# Minibinder edits against a Sphingobacterium tetratricopeptide repeat protein

The target was a tetratricopeptide repeat protein from Sphingobacterium, possibly a single domain of it.

Target sequence: MANSDLRAIERYWQTLTLSSNLLYNADKFEEALLSYQCALASVELLNNHLTDCIYLEVPVIQVYIISCNNLANTYIALGDFEQADRMLKRVLYYLLHLVVHAQLDQNEIQSELKRATSAYQQFAEKTNMEKPKRALFFDLFKEQLFERE

Starting minibinder: SSDESEDSLANQFVNVAAALNDPKLQKKYKKKLKRLLAKLLKEKGIDSEEAKKLIEQADDEVDFKELFLLILEVPKDDFGGDPPGISKIKLDN

Co-folded model of the target and the binder:
């Protein structure tokens, strides 16, 4: 994909996200949801070209996190806590995949993991969702990797 | 309180990142990752020759990066599937 195409996709995402924010702030949550879903789809195109985006300084990681969080917030406003849970966990899952990518700034990844973990924990406590189902992978991950020596 | 819980999970993710770049830590954590994989497969109800093969591949023939990526593959449906582009960064690199 040409470099000008990647920058055009980033600009499209910015414009679409800003218009989606207006819908959200006007409490038009179903319209905002559809528009934010389109924004996320455009970011997924950027992820398919992650190496090129890194070279071009297109901030695909931040853009992806913002898009997922916008969807999660919109789902919460609509009362769809199951889909909000999936979007917040998707941020963590995305960041965990990035940990193995040597070209990325690992300090940035670690900082985003901390923010996303805090956001997920706050969501889980606020919605009182069933703990084993929501956090099974993370509970097992913590249990197995950080056994006391 | 909640900060301590958040730091604990985030610190564990950081420790995995450190292990990816340190052969000493990889040797230490590889056995732990094998146990994680086995537990994840069991919780998913995957009890087949494929599951036994995956656990055996986690021995000395699969490096730490490949084992970690394999572990992420098991619960992917819980997270809405793989992000595009990321899932193609597999055992080749």
């Amino acid at each position: 994909m040409a470099n000008s195409d990647l920058r055009a996709i980033e600009r499209y995402w910015q414009t679409l996200t800003l218009s989606s924010n207006l819908l959200y702030n006007a409490d038009k949550f179903e319209e905002a949801l559809l528009s934010y879903q389109c924004a996320l789809a455009s970011v997924e195109l950027l992820n398919n070209h992650l190496t090129d985006c890194i070279y071009l300084e297109v901030p695909v990681i931040q853009v992806y996190i913002i898009s997922c969080n916008n969807l999660a917030n919109t789902y919460i406003a609509l009362g769809d806590f199951e889909q909000a849970d999936r979007m917040l966990k998707r941020v963590l899952y995305y960041l965990l995949h990035l940990v193995v990518h040597a070209q990325l700034d690992q300090n940035e990844i670690q900082s985003e993991l901390k923010r996303a973990t805090s956001a997920y924990q706050q969501f889980a406590e606020k919605t009182n969702m069933e703990k084993p189902k929501r956090a099974l992978f993370f509970d097992l991950f913590k249990e197995q990797l950080f056994e006391r020596e | 309180s909640s900060d301590e819980s958040e730091d604990s999970l985030a610190n564990q993710f950081v420790n995995v990142a450190a292990a990816l770049n340190d052969p000493k830590l990889q040797k230490k954590y590889k056995k732990k990752l094998k146990r994680l994989l086995a537990k994840l497969l069991k919780e998913k109800g995957i009890d087949s020759e494929e599951a036994k093969k995956l656990i055996e591949q986690a021995d000395d023939e699969v490096d730490f990066k490949e084992l970690f990526l394999l572990i992420l593959e098991v619960p992917k449906d819980d997270f809405g599937g793989d992000p595009p582009g990321i899932s193609k960064i597999k055992l080749d690199n």

All structures and binding effects described here were predicted by computation, and none was measured.

## Helix 1, helix 4 and the terminal loop

The first candidate combined Q12L and S87L, and predicted binding was far weaker than for its parent, the starting design. The binder's Q12, on helix 1, had rested against target F146, while S87 lay in the terminal loop with no lasting target contact. Both edits replaced a polar side chain with a greasy one, but the candidate could not be placed reliably on the target, leaving the cause open.

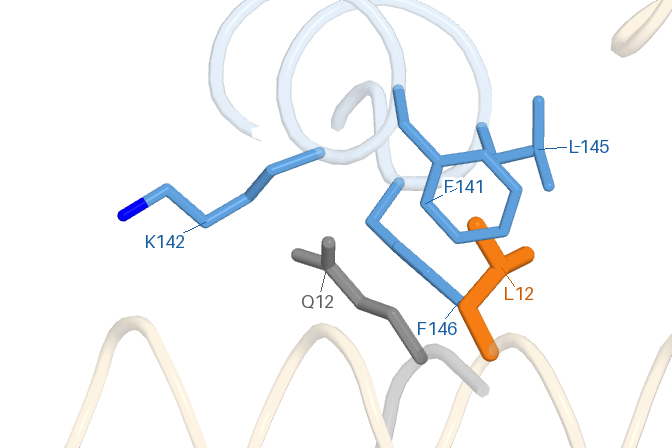
Q12L overlaid on the parent's pose near target F141, K142, L145 and F146, with the old side chain gray, the new one orange and target residues blue. The close-ups each come from a single predicted structure, whose polar contacts are dashed; only those that persist from model to model count as bonds in the text.

E6M with L72V also made the modelled interaction much weaker. Binder E6, in the loop before helix 1, had touched target Q121. L72, on helix 4, had nestled among target Y93, L96, H97 and F137, with a backbone hydrogen bond to Y93. No dependable pose emerged. Valine is shorter and less suited to helices, so it may have underfilled this site, although E6M could also have been responsible.

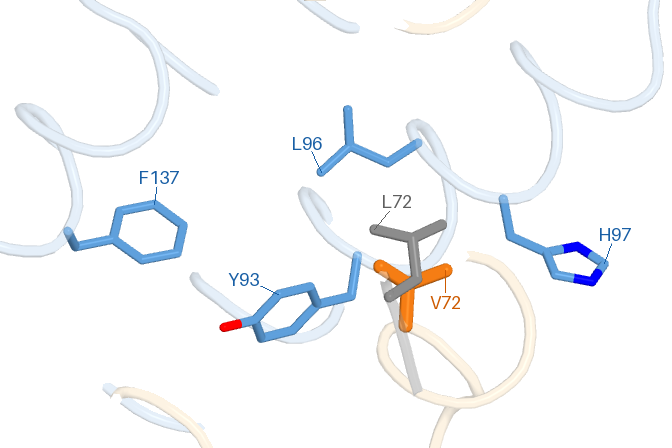
L72V beside target Y93, L96, H97 and F137.

P84S alone brought a large predicted loss. This proline in the binder's terminal loop had leaned on target E44, and with serine the binding position became uncertain. Proline restricts the backbone, so its main role may have been to hold the loop in shape.

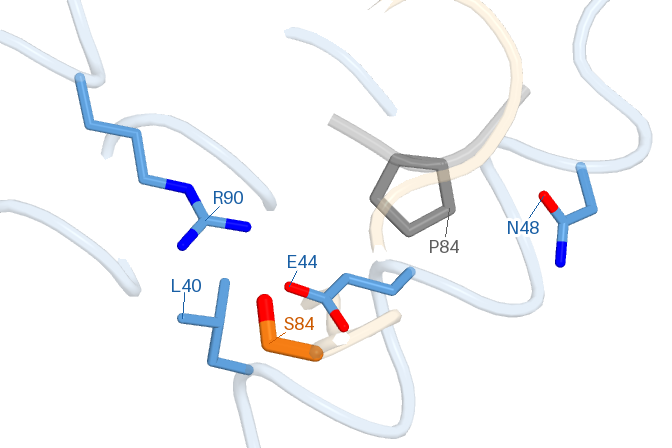
P84S overlaid on the parent's pose, near target L40, E44, N48 and R90.

With K65L and P75L, both on helix 4, the modelled interface deteriorated. Binder K65 had lain against target V100, which leucine only grazed, suggesting that lysine's long carbon stem had provided useful reach. L75 kept proline's contact with target F137. Helix 1 contacts also shifted: binder N21 gained a hydrogen bond to target Q106, but F13 lost target F141 and L20 lost target V100. The starting design remained the parent.

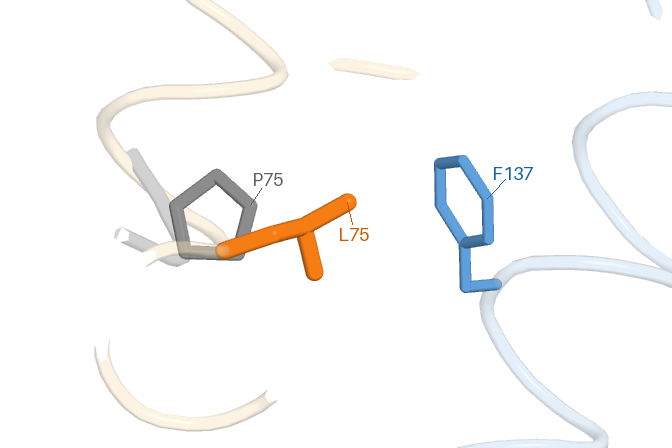
P75L next to target F137.

The single edit F68Y was predicted to destabilize the complex severely. Binder F68, on helix 4, had pressed against target L96 and V100, and the tyrosine version had no trustworthy pose. Tyrosine adds only a hydroxyl, but burying one without a hydrogen-bonding partner is costly, a plausible problem on this nonpolar surface.

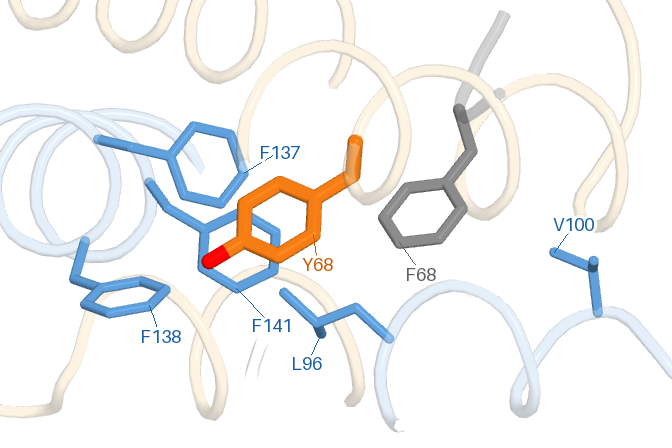
F68Y overlaid on the parent's pose, among target L96, V100, F137, F138 and F141.

## Helices 1 and 2 and the nonpolar patches

Pairing E6Y with L40F left predicted binding much weaker. Binder E6 had met target Q121, and binder L40, on helix 2, had fitted against target F137 and L140. The model could not settle on a placement. A rigid ring may have crowded the leucine's site, but both candidates that changed E6 had now fared badly, so neither edit could be singled out.

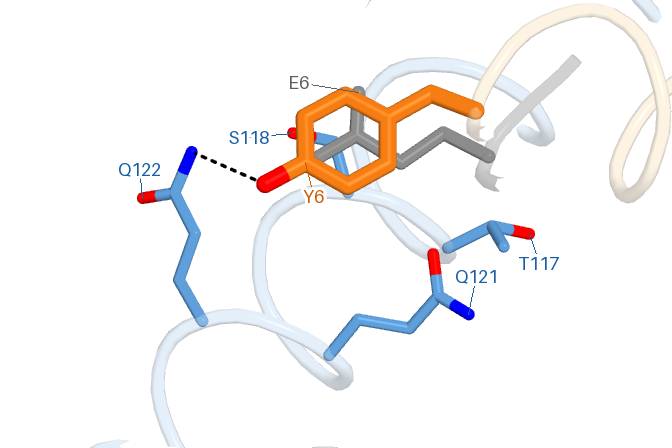
E6Y near target T117, S118, Q121 and Q122.

L20F produced a large predicted gain. On the binder's helix 1, phenylalanine touched the same target residues as leucine had, V99 and V100. Binder F68 now reached V99 too, and F79 and G81 formed backbone hydrogen bonds to target R90. The broader ring probably covered the two valines more fully and helped seat the rest of the binder. This candidate became the parent.

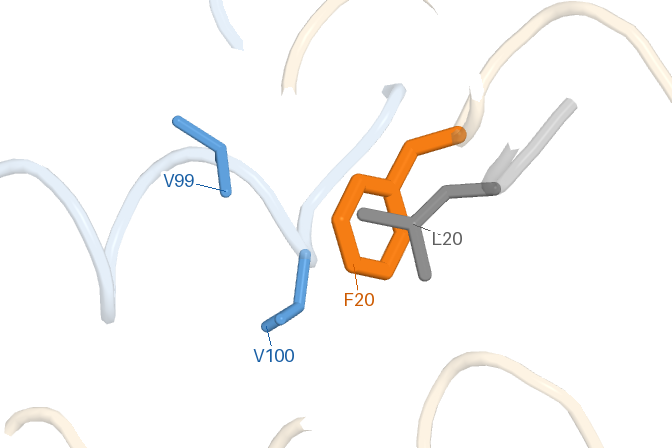
L20F against target V99 and V100.

When L36T and D77Q were added, the modelled interface deteriorated sharply. Binder L36, on helix 2, had sat against target L140, F141 and Q144, whereas D77, on helix 4, had only brushed target R86. No reliable pose remained. Putting a small, polar threonine at a hydrophobic contact seemed the likelier cause, though removing a negative charge near an arginine may have contributed.

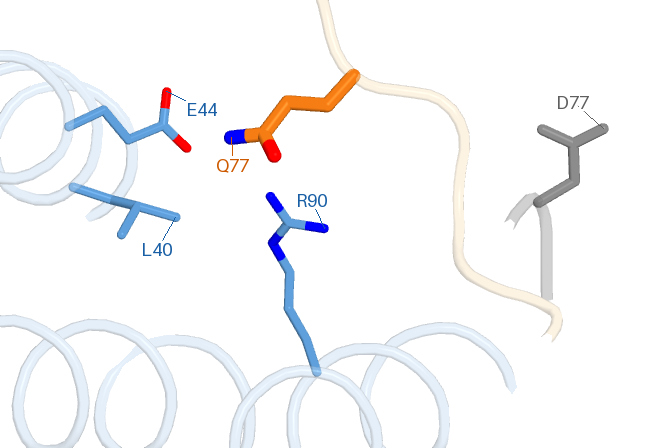
D77Q overlaid on the parent's pose, near target L40, E44 and R90.

## Around target F137 and F141

Q12L together with P75A was predicted to stabilize the complex. In this parent, binder Q12 had touched target F141, K142 and F146; leucine kept F141 and K142 and traded F146 for L145. A75 preserved the contact with target F137. Binder L9 gained target F141 and K142, and F13 gained target F137, although F79 lost its hydrogen bond to target R90. Alanine suits a helix better than proline and may have relaxed helix 4, but its effect was not isolated. Both edits passed into the new parent.

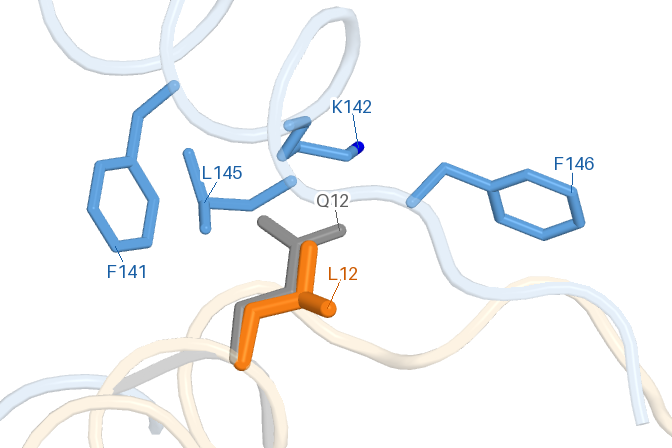
Q12L beside target F141, K142, L145 and F146.

The next candidate reversed one of those edits with L12Q and added Q57K, and the modelled interaction got stronger. The restored binder glutamine kept target F141 and L145 and exchanged K142 for F146. Binder position 57, in a loop, had no persistent target contact as either residue, so the contacts did not explain the gain. Leucine at 12 was evidently dispensable. The parent now carried L20F, P75A and Q57K.

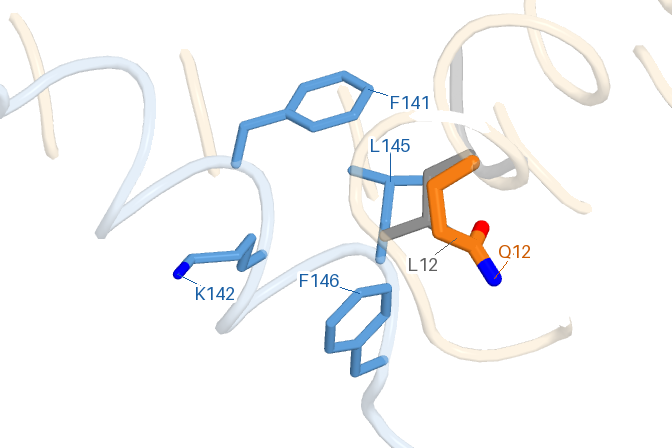
L12Q beside target F141, K142, L145 and F146.

## The target's C-terminal stretch and the binder's loop

K32L, on helix 2, resulted in a predicted loss. Binder K32 had lain along target L145 while hydrogen bonding to the backbone of target E147. Leucine kept only the L145 contact, and binder R35 also lost its hydrogen bond to target Q144. Lysine apparently served twice here, offering a nonpolar stem and a polar tip.

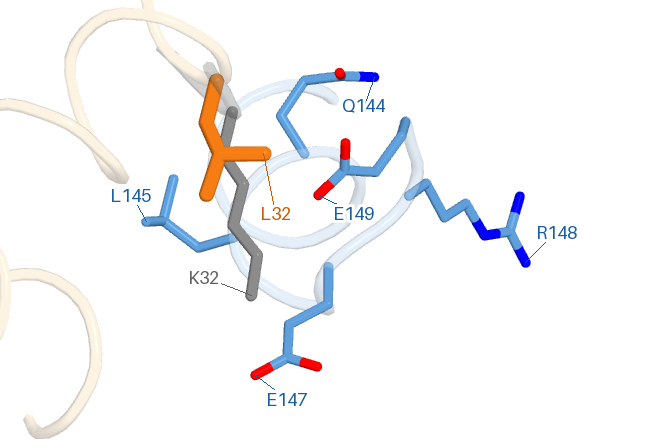
K32L near target Q144, L145, E147, R148 and E149.

Predicted binding was far weaker with A75Y and D78E, both on helix 4. Binder Y75 extended alanine's contact with target F137 to include L136. D78 had rested on F137, hydrogen bonded to that residue's backbone and made a backbone hydrogen bond to target K89; the longer glutamate merely skimmed K89, L136 and F137. Binder L9 also lost target F141 and K142. Added bulk may have pushed the surfaces apart, with either edit or both to blame.

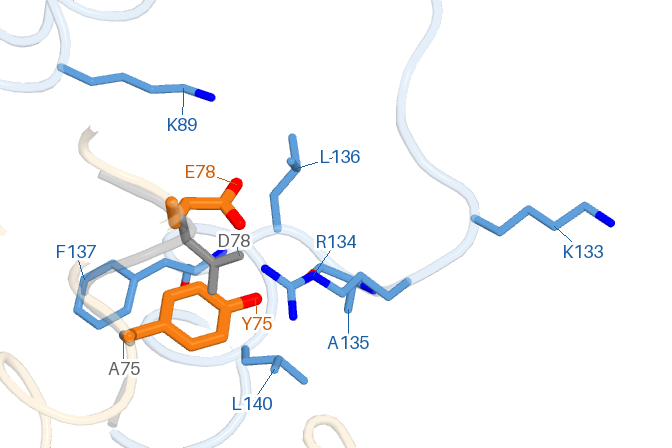
D78E and A75Y near target K89, K133, R134, A135, L136, F137 and L140.

R35V with P83R was predicted to destabilize the complex. On helix 2, binder V35 still touched target Q144 but could not make arginine's hydrogen bond, although binder K39 formed one instead. In the loop, P83 had rested on target R90 and Y93. Arginine there lost Y93 and brought a positive charge close to target R86 and R90, so repulsion was a plausible contributor.

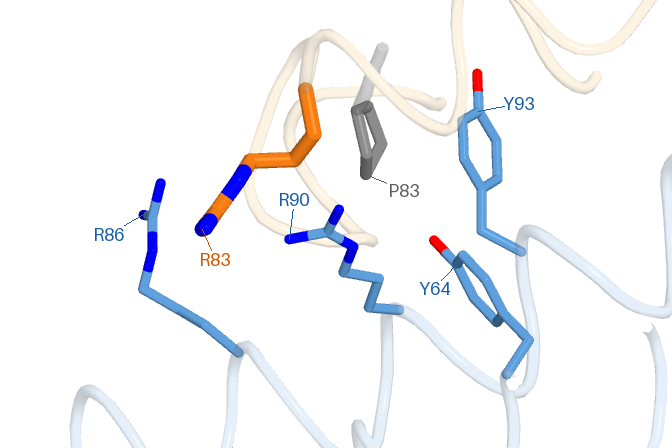
P83R near target Y64, R86, R90 and Y93.

## The target-facing side of helix 1

The modelled interaction got weaker with L9H and Q12L. Binder L9 had spanned target T117, Q121, F138, F141 and K142. Histidine made hydrogen bonds to Q121 and the F138 backbone but gave up T117 and F141. Binder L12 again touched target K142 in place of F146. Since Q12L had appeared in both a gain and a loss before, suspicion fell tentatively on histidine, whose polar bonds may not have repaid the lost hydrophobic contact.

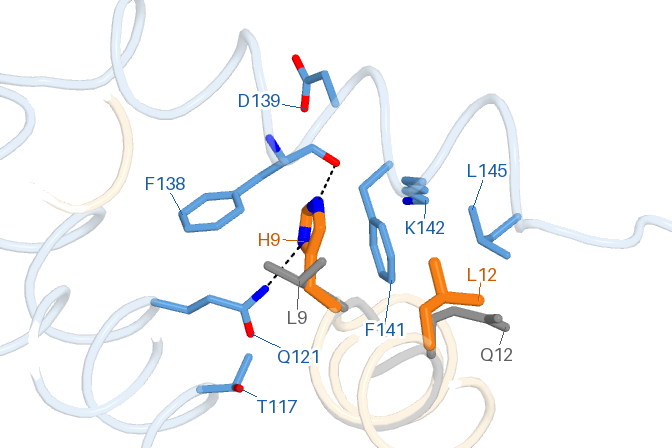
L9H and Q12L among target T117, Q121, F138, D139, F141, K142 and L145.

F13W with P83Q led to weaker predicted binding, and the parent was kept. Binder W13 retained phenylalanine's contacts with target L96, L113, F137, F138 and F141, and hydrogen bonded to target T117. Binder Q83 still touched target R90 and Y93. However, binder L9 lost target F141 and D82 lost target Y93. The larger ring may have displaced a neighbor, or the loop may have loosened without proline; the contacts could not distinguish these.

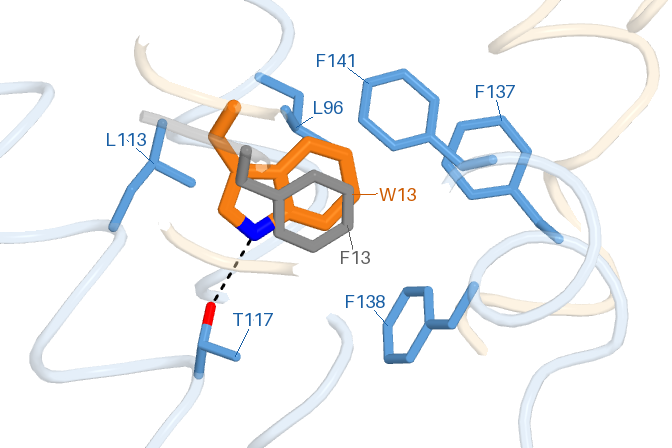
F13W among target L96, L113, T117, F137, F138 and F141.

## What the predictions favor

The best design carried L20F, Q57K and P75A. Its interface was confidently modelled, and its predicted binding was far stronger than the starting design's.

Final sequence: SSDESEDSLANQFVNVAAAFNDPKLQKKYKKKLKRLLAKLLKEKGIDSEEAKKLIEKADDEVDFKELFLLILEVAKDDFGGDPPGISKIKLDN

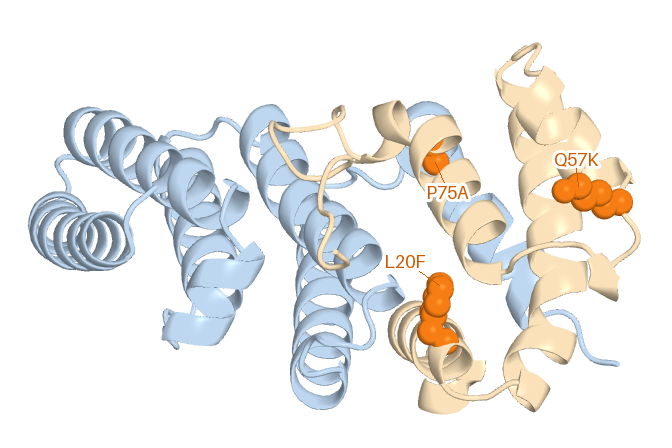
The final complex, with the target pale blue, the binder pale orange and side chains that differ from the start shown as orange spheres.

The predictions favored close-fitting nonpolar side chains over the target surface formed by L96, V99, V100, F137, F138, L140 and F141. The clearest evidence came from single edits in the binder: phenylalanine was preferred to leucine at 20 and to tyrosine at 68. Binder L9, F13, L36, L40 and L72 also carried this interface, though they were changed only in paired edits. F79 contributed as well but was never varied.

Around the rim, the predictions favored binder side chains able to hydrogen bond, most clearly K32 to the backbone of target E147, and less certainly R35 to target Q144 and D78 near target F137. They also favored proline at 84 and, on paired evidence, proline at 83 and a small alanine at 75. Changes to avoid, by these predictions, included polar groups on the hydrophobic surface, leucine in place of the lysine at 32 and, more tentatively, extra bulk beside target F137 or positive charge near target R86 and R90.